Interviewer: The target is a bacterial methylated-DNA--[protein]-cysteine S-methyltransferase, and the binder is a 92-residue minibinder.

Target sequence: MTSFTEKVIDIIQNIPEGKVMTYGQIARLAGNHRAARQVARILHSMSKKYGLPWHRVINAKGQIAIADEGAYQEQVMNLQMEGVEVGVNGSVDLDKYQAGS

Starting design: GAKELKKEAEKLIEANDIIIEEVKKNINKAEIKRKVLIEKHEEIKEMYKNVDDDDEKELKKIIIIGKLIIKNAPYVIDKDFVKEAAKEILLQ

Co-folded model of the target and the binder:
Amino acid sequence: MTSFTEKVIDIIQNIPEGKVMTYGQIARLAGNHRAARQVARILHSMSKKYGLPWHRVINAKGQIAIADEGAYQEQVMNLQMEGVEVGVNGSVDLDKYQAGS
Amino acid sequence: GAKELKKEAEKLIEANDIIIEEVKKNINKAEIKRKVLIEKHEEIKEMYKNVDDDDEKELKKIIIIGKLIIKNAPYVIDKDFVKEAAKEILLQ
């Protein structure tokens, strides 16, 4: 039986280059639509260990909501290098770039 | 025989078609990355031109972006050399 954490890791690892998912979307696909904060905690603790493309995960408003300036700029640049348009306030058009359902 | 050679040639042509498409995709990806790095560099040059000497927040932002450009630069010669030279400048 695959744990919620294992499902979250698998979903994130398979987000296509040039696409994004939201925290809530990942939580729902992993089996618990109310666990968006747990998805964020998994990303924070496990991205380095598993080489997760954490830059492809954004909030439900389509925004990069990271307070740390270094991580914010890294996410913006990595998305842009994958061909994703990122607006002045860290906004991404979910209609255009959101993967899956 | 000739039939076997023709079948082999067909398989190789099909495989090469796949390889050529992948090469085209990789060149396009590299071009996108090049454009982003150039744009980010022009951005921080403009930010530096206009920044007040005591604006620590803006100066830190310039440095963060500059370090990200270096981290992501597609250098052939010696990526470690560029990183070490940048470290020496920053430690002065």
């Amino acid at each position: 039986m695959t744990s919620f954490t294992e499902k979250v890791i698998d979903i994130i690892q398979n987000i296509p280059e040039g696409k994004v998912m939201t925290y809530g979307q990942i939580a729902r696909l992993a089996g618990n639509h109310r666990a968006a904060r747990q998805v964020a905690r998994i990303l924070h603790s496990m991205s380095k260990k598993y080489g997760l493309p954490w830059h492809r995960v954004i909030n439900a408003k389509g925004q990069i909501a990271i307070a740390d300036e270094g991580a914010y700029q890294e996410q913006v640049m990595n998305l842009q290098m994958e061909g994703v348009e990122v607006g002045v306030n860290g906004s991404v058009d979910l209609d255009k770039y959101q993967a899956g359902s | 025989g000739a039939k076997e050679l023709k079948k082999e040639a067909e398989k190789l042509i099909e495989a090469n078609d796949i390889i050529i498409e992948e090469v085209k995709k990789n060149i396009n990806k590299a071009e996108i990355k090049r454009k982003v790095l150039i744009e980010k560099h022009e951005e921080i040059k403009e930010m530096y031109k206009n920044v007040d000497d005591d604006d620590e927040k803006e100066l830190k932002k310039i440095i963060i972006i500059g370090k990200l450009i270096i981290k992501n630069a597609p250098y052939v010669i010696d990526k470690d050399f560029v990183k070490e030279a940048a470290k020496e400048i920053l430690l002065q």

How does it sit?

Designer: Binder helices 2 and 3 lie against a largely helical stretch of the target, from Glu69 to Met81. Binder Ile32, Lys33, Val36 and Asn72 gather around target Met81, while Ile64, Ile65 and Leu68 meet target Gln73. Three binder lysines add polar links: Lys29 to target Glu17, Lys40 to Gln80 and Lys71 to Glu74. All structures and binding effects here are computed, and none is measured.

Interviewer: Each mutant is built on the best design so far, the incumbent, and compared with it. Binder Ala2, in helix 1, has no steady target contact. Does alanine 2 to serine weaken binding?

Designer: No, predicted binding is stronger, and this becomes the incumbent. Ser2 makes no steady contact either, but binder Ile32, Leu37 and Asn72 gain packing on target Gly83, Met81 and Met77, respectively. Any influence is presumably indirect.

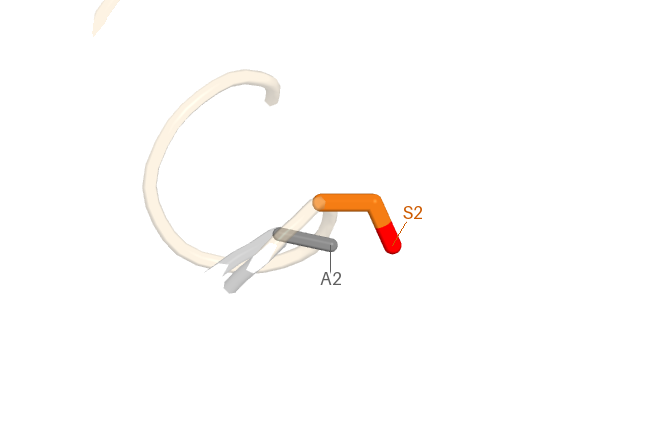
Alanine 2 to serine, with the old binder overlaid on the new pose, the old side chain gray, the new one orange, and no target residue (blue in other close-ups) near enough to draw. In every panel, a dashed line is a polar contact in that particular model; the text follows the consensus of the predictions, so the two can differ.

Interviewer: Take leucine 37 to tyrosine, isoleucine 65 to alanine and leucine 68 to glutamate. Leu37 touches target Met81, Ile65 touches Gln73, and Leu68 spans Gln73, Glu74 and Met77. Would dropping this mutant mean missing a better binder?

Designer: No, predicted binding declines sharply, and no reliable pose emerges. Replacing three aliphatic contacts probably disrupts the packing, though no single mutation can be blamed.

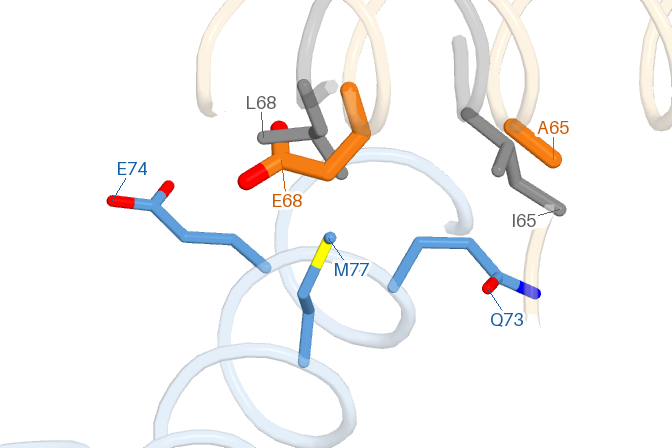
Leucine 68 to glutamate and isoleucine 65 to alanine, beside target Gln73, Glu74 and Met77.

Interviewer: Ala15, in helix 1, has no lasting contact with the target. Does alanine 15 to isoleucine undermine what the incumbent does well?

Designer: Yes, the prediction is worse. Ile15 stays off the interface and binder Tyr75 gains packing on target Met81, so the contacts don't explain the decline.

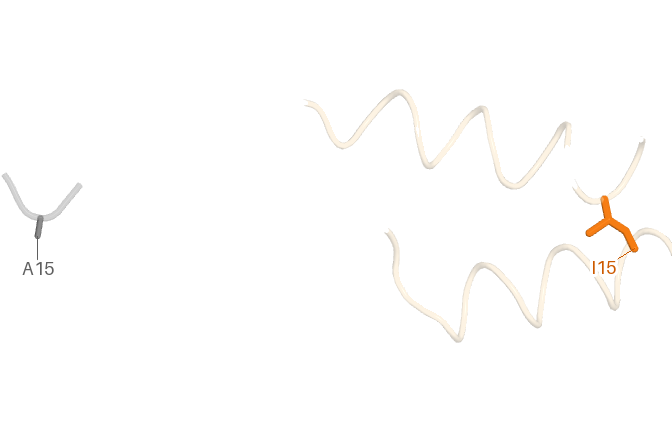
Alanine 15 to isoleucine, with the old binder overlaid on the new pose and no target residue in range.

Interviewer: Loop residue Lys29 pairs with target Glu17. In helix 3, Ile69 grazes target Met77, and Asn72 touches Met77 and Met81. Explain what lysine 29 to asparagine, isoleucine 69 to leucine and asparagine 72 to leucine do together.

Designer: They severely impair predicted binding. Leu69 rests on target Met77 and Leu72 on both methionines, but the salt bridge disappears, as does binder Lys40's hydrogen bond to target Gln80. The added hydrophobic contact may not repay those polar losses.

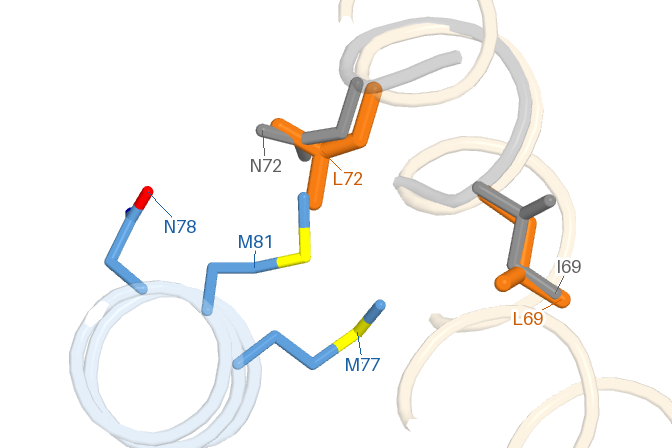
Asparagine 72 to leucine and isoleucine 69 to leucine, near target Met77, Asn78 and Met81.

Interviewer: Lys71, in helix 3, forms a salt bridge with target Glu74. What's the outcome of lysine 71 to glutamate?

Designer: A reduction in predicted binding. Glu71 holds no steady contact, and the packing gained with Ser2 is lost. Reversing the charge probably turns attraction into repulsion.

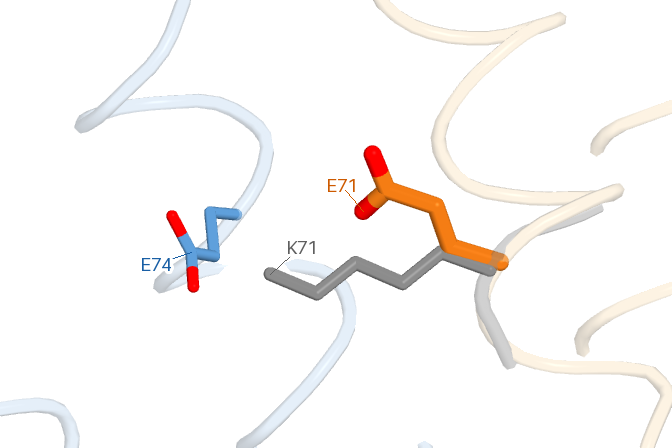
Lysine 71 to glutamate, with target Glu74.

Interviewer: Lys33 lies on target Met81, Lys61 brushes Glu69 and Gln73, and Leu68 covers Gln73, Glu74 and Met77. Do lysine 33 to tryptophan, lysine 61 to tyrosine and leucine 68 to tyrosine make a weaker binder?

Designer: Yes, far weaker in the prediction, with no dependable pose. Three aromatic rings may be too much bulk for this face.

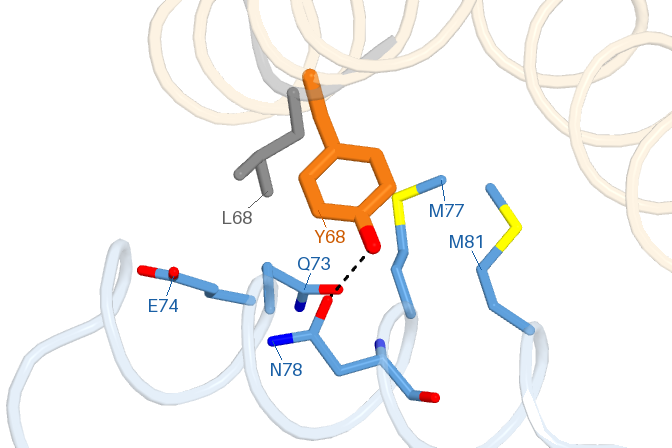
Leucine 68 to tyrosine, with target Gln73, Glu74, Met77, Asn78 and Met81.

Interviewer: I'm tempted to drop glutamate 58 to alanine, tyrosine 75 to lysine and lysine 79 to glutamate. Tyr75 grazes target Met81, and the others lack steady contacts. Would I miss a better binder?

Designer: No, it is predicted to bind about the same, so the incumbent stays. Lys75 only brushes target Asn78 and Met81, while Ala58 and Glu79 remain off the interface, which fits so little change.

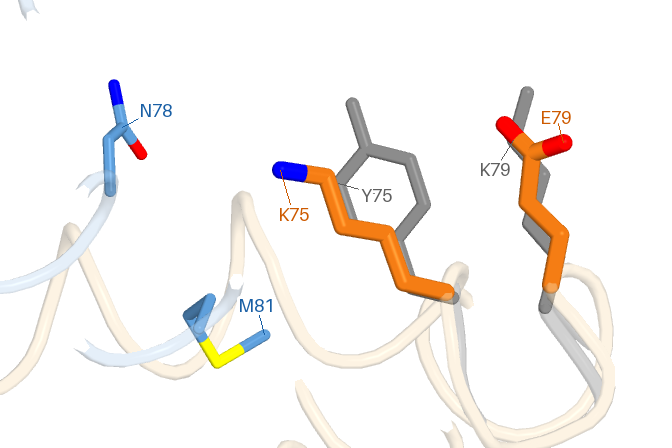
Tyrosine 75 to lysine and lysine 79 to glutamate, with target Asn78 and Met81.

Interviewer: Ile32 rests on target Gly83, Leu37 on Met81, and Lys61 skims Glu69 and Gln73. Do isoleucine 32 to methionine, leucine 37 to isoleucine and lysine 61 to tyrosine undermine the incumbent?

Designer: Yes, modelled binding falls. Met32 reaches target Met81 as well as Gly83, and Tyr61 meets Gln73. But Ile37 leaves Met81 and merely grazes Met77, and binder Asn72 loses Met77. Side-chain shape may matter even among hydrophobic residues, though these effects aren't separable.

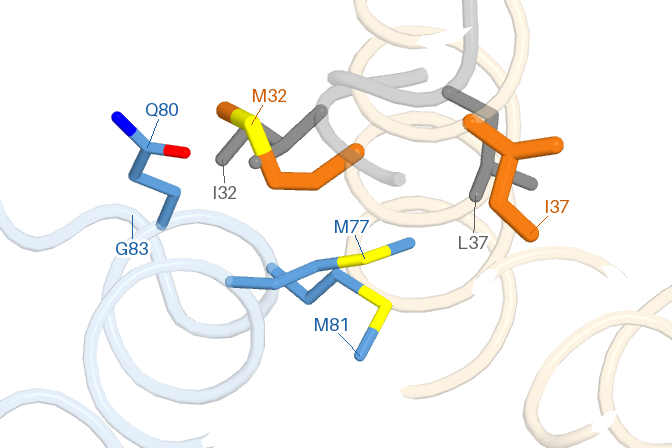
Isoleucine 32 to methionine and leucine 37 to isoleucine, with target Met77, Gln80, Met81 and Gly83.

Interviewer: Lys40, in helix 2, lies against target Met77 and hydrogen-bonds to Gln80. Explain what lysine 40 to glutamine does.

Designer: It impairs predicted binding. Gln40 keeps target Met77 but loses the hydrogen bond, and binder Asn72 comes off Met77. Lysine probably has the length to do both jobs, packing with its carbon chain and bonding with its amine.

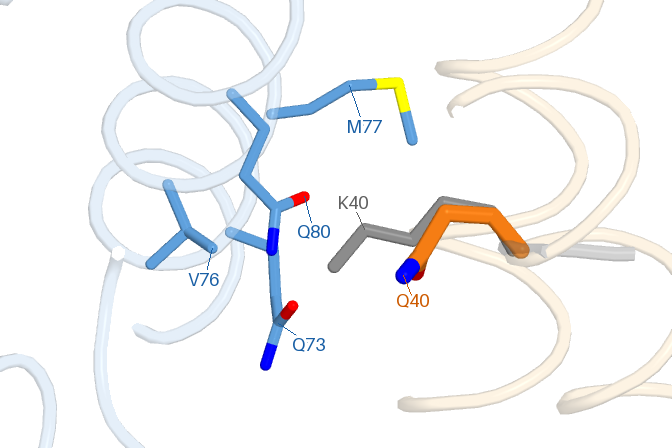
Lysine 40 to glutamine, with target Gln73, Val76, Met77 and Gln80.

Interviewer: Lys33, also in helix 2, touches target Met81. What's the outcome of lysine 33 to tryptophan alone?

Designer: A reduction in computed binding. Trp33 keeps that packing and even adds a hydrogen bond to the backbone of Met81. The contacts don't account for the loss, though the rigid ring may fit awkwardly.

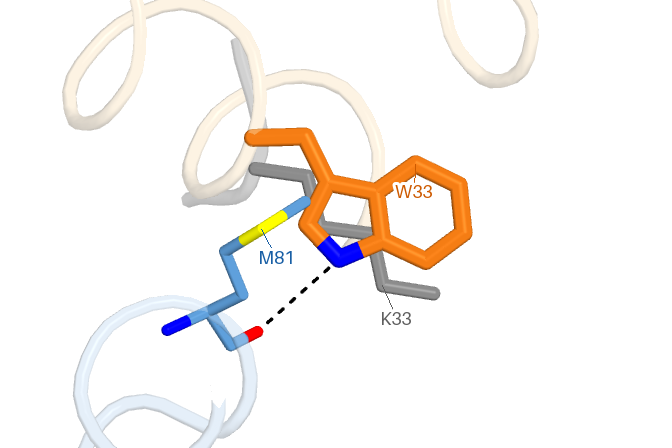
Lysine 33 to tryptophan, with target Met81.

Interviewer: From that same contact with target Met81, does lysine 33 to methionine weaken binding?

Designer: No, predicted binding is essentially unchanged, and the incumbent keeps Lys33. Met33 also lies on Met81, suggesting that a slim, flexible chain matters here more than charge.

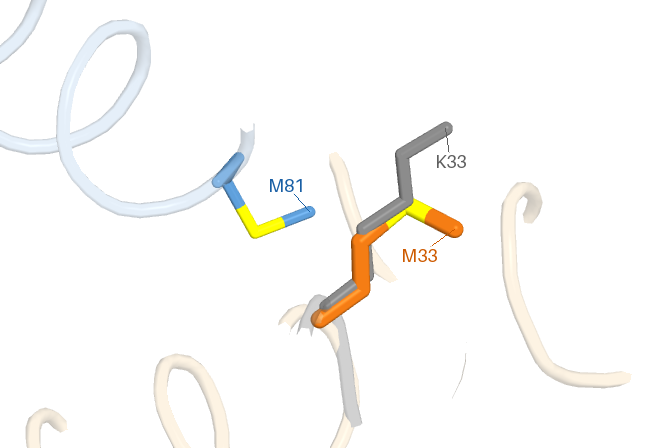
Lysine 33 to methionine, with target Met81.

Interviewer: Ile65, in helix 3, sits against target Gln73. If I drop isoleucine 65 to threonine, do I miss a better binder?

Designer: No, predicted binding declines. Thr65 only skims target Gln73 and Met77. Being smaller and more polar, it probably covers the glutamine's carbon chain less well.

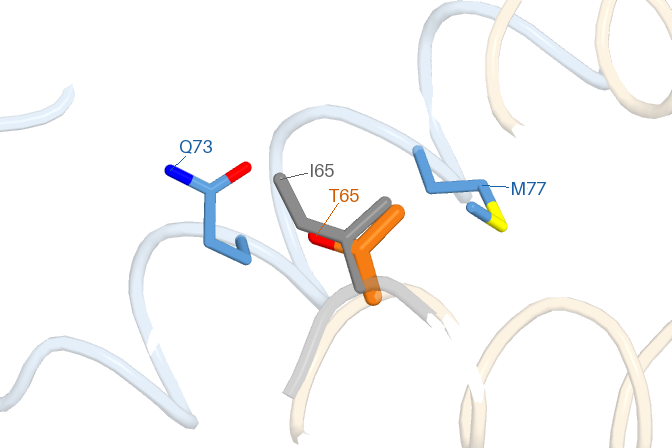
Isoleucine 65 to threonine, with target Gln73 and Met77.

Interviewer: Now combine lysine 61 to asparagine, isoleucine 65 to threonine and leucine 68 to tyrosine. The originals all reach target Gln73, with Lys61 only brushing it and Glu69, and Leu68 also covering Glu74 and Met77. Does this undermine the incumbent?

Designer: Yes, the prediction is worse. Asn61 packs and hydrogen-bonds with target Glu69 and Gln73, while Thr65 makes only glancing contact. Tyr68 lies on target Met77 and Met81 and bonds to Asn78. Meanwhile binder Ile64 loses target Glu69 and Gly70, and Ile32 loses Gly83. The new bonds apparently don't offset the lost packing.

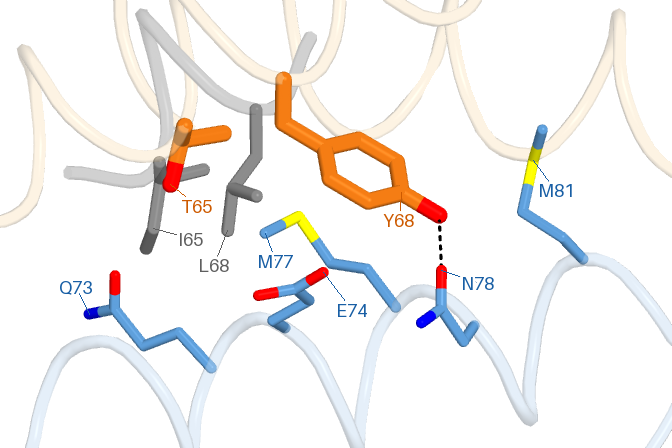
Leucine 68 to tyrosine and isoleucine 65 to threonine, with target Gln73, Glu74, Met77, Asn78 and Met81.

Interviewer: Explain what serine 2 to alanine, isoleucine 32 to threonine and glutamine 92 to asparagine do. Of the three, only Ile32 holds a contact, with target Gly83.

Designer: They impair modelled binding. Thr32 just grazes target Gln80, Met81 and Gly83, binder Leu37 loses Met81, and Asn72 loses Met77. Both the smaller residue at 32 and the return to Ala2 could contribute.

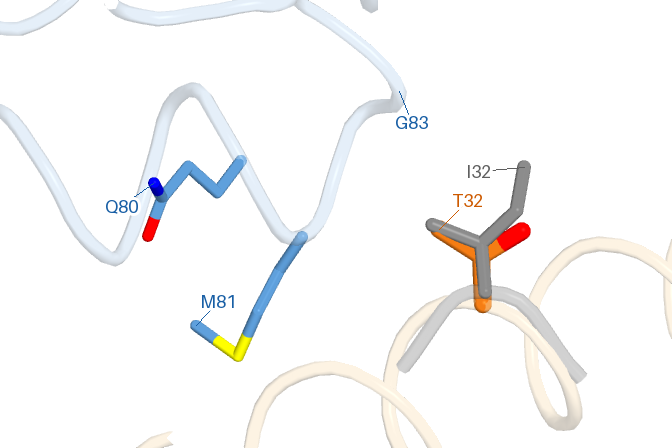
Isoleucine 32 to threonine, with target Gln80, Met81 and Gly83.

Interviewer: Leu37, in helix 2, leans on target Met81. What's the outcome of leucine 37 to glutamate?

Designer: A large predicted reduction, with no trustworthy pose. Burying a carboxylate beside the target's methionines is probably costly, since it gives up water without gaining a partner.

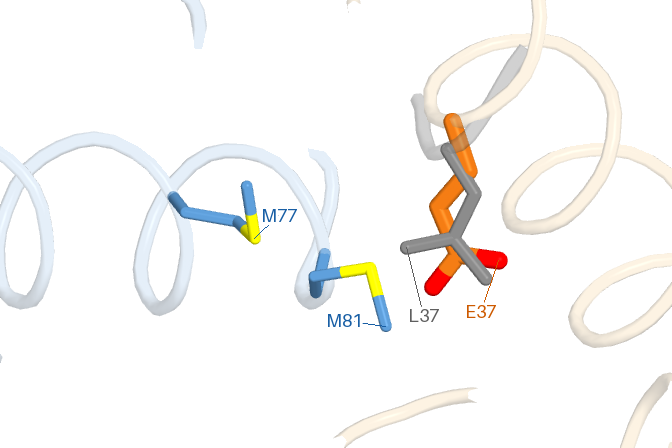
Leucine 37 to glutamate, overlaid on the earlier design's pose, with target Met77 and Met81.

Interviewer: Returning to Ile65 and its packing on target Gln73, does isoleucine 65 to aspartate weaken binding?

Designer: Yes, predicted binding is much weaker. Asp65 hardly reaches target Gln73 and Met77, and binder Lys40 loses its bond to Gln80. Together with the threonine result, this suggests the position needs nonpolar bulk and tolerates an acid especially poorly.

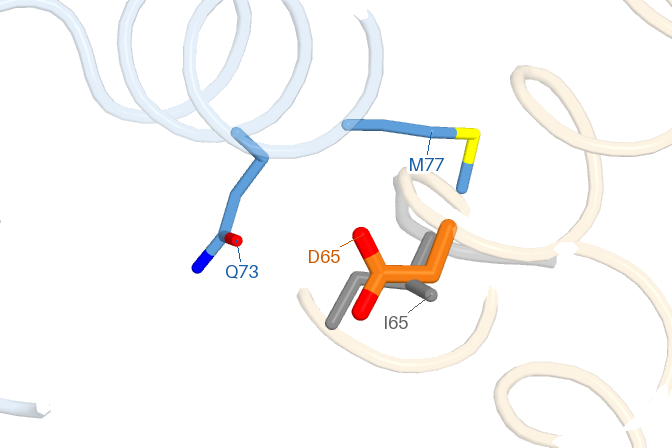
Isoleucine 65 to aspartate, with target Gln73 and Met77.

Interviewer: Leu68, in helix 3, spans target Gln73, Glu74 and Met77. Would dropping leucine 68 to asparagine cost me a better binder?

Designer: No, computed binding falls steeply. Asn68 retains only target Met77, and binder Ile32 loses Gly83. Asparagine is roughly leucine's shape, so nonpolar character is probably part of what this spot needs.

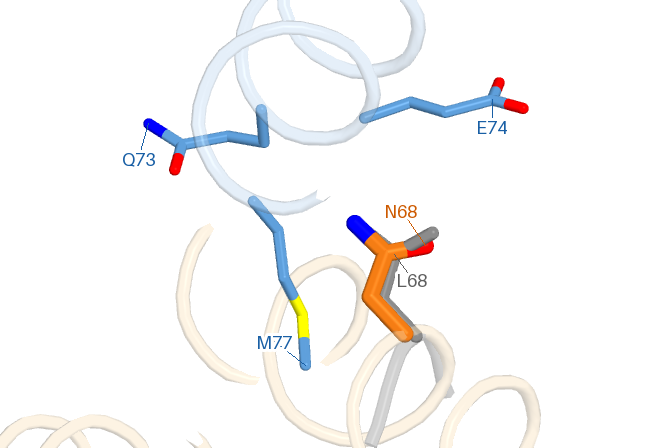
Leucine 68 to asparagine, with target Gln73, Glu74 and Met77.

Interviewer: Consider alanine 30 to glutamate, tyrosine 75 to lysine and lysine 87 to glutamate. Tyr75 brushes target Met81, while Ala30, in a loop, and Lys87, in helix 4, have no steady contacts. Does this undermine the incumbent?

Designer: No, it builds on it. Predicted binding improves, and all three mutations join Ser2 in the new incumbent. Lys75 now packs on target Met81, presumably through its carbon chain, while both glutamates stay off the interface. Lys75 also appears in a mutant that merely keeps pace, so it can't take sole credit.

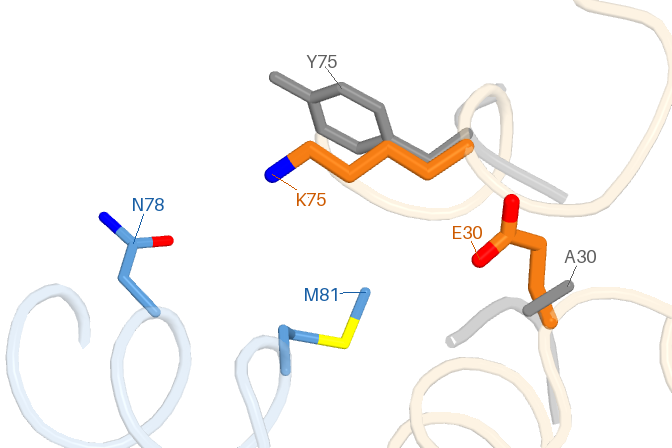
Tyrosine 75 to lysine and alanine 30 to glutamate, with target Asn78 and Met81.

Interviewer: Ala86, in helix 4, has no steady contact with the target. Explain what alanine 86 to isoleucine does.

Designer: It greatly impairs predicted binding. Ile86 makes no steady contact either, so the interface offers no explanation. The larger side chain might crowd the binder's own fold.

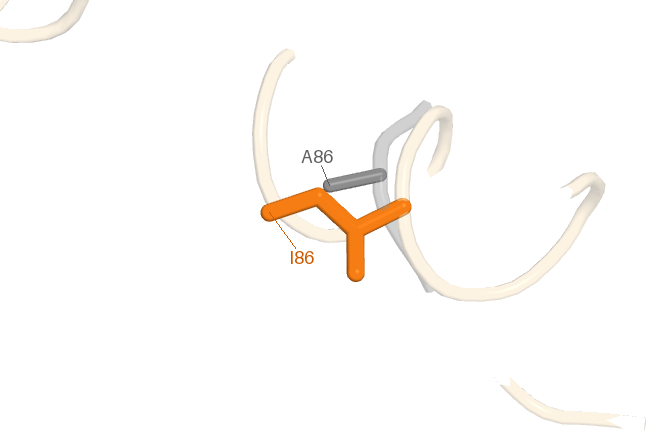
Alanine 86 to isoleucine, with no target residue near enough to show.

Interviewer: Which design comes out best overall?

Designer: The one carrying Ser2, Glu30, Lys75 and Glu87. It is predicted to bind far better than the start, with a confidently modelled interface.

Final design: GSKELKKEAEKLIEANDIIIEEVKKNINKEEIKRKVLIEKHEEIKEMYKNVDDDDEKELKKIIIIGKLIIKNAPKVIDKDFVKEAAEEILLQ

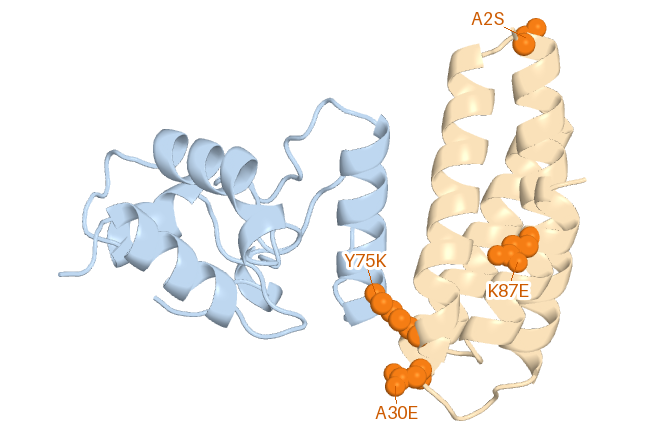
The whole final complex, with the target pale blue, the binder pale orange and the side chains that differ from the start as orange spheres.

Interviewer: So what does this target want from a binder?

Designer: The predictions favor aliphatic packing with a few well-placed lysines. Binder Leu68 should span target Gln73, Glu74 and Met77, with Ile65 on Gln73 and Ile64 on Glu69, Gly70 and Gln73. Target Met81 is best surrounded by binder Val36, Leu37, Asn72, Lys75 and a flexible lysine or methionine at 33, with Ile32 nearby on target Gly83. Binder Lys40 should pack on target Met77 and bond to Gln80, and Lys71 should pair with Glu74.

They disfavor acids at binder positions 37, 65 and 71, smaller polar residues at 65 and 68, glutamine at 40 and tryptophan at 33. Away from the interface, they favor keeping alanine rather than isoleucine at 15 and 86.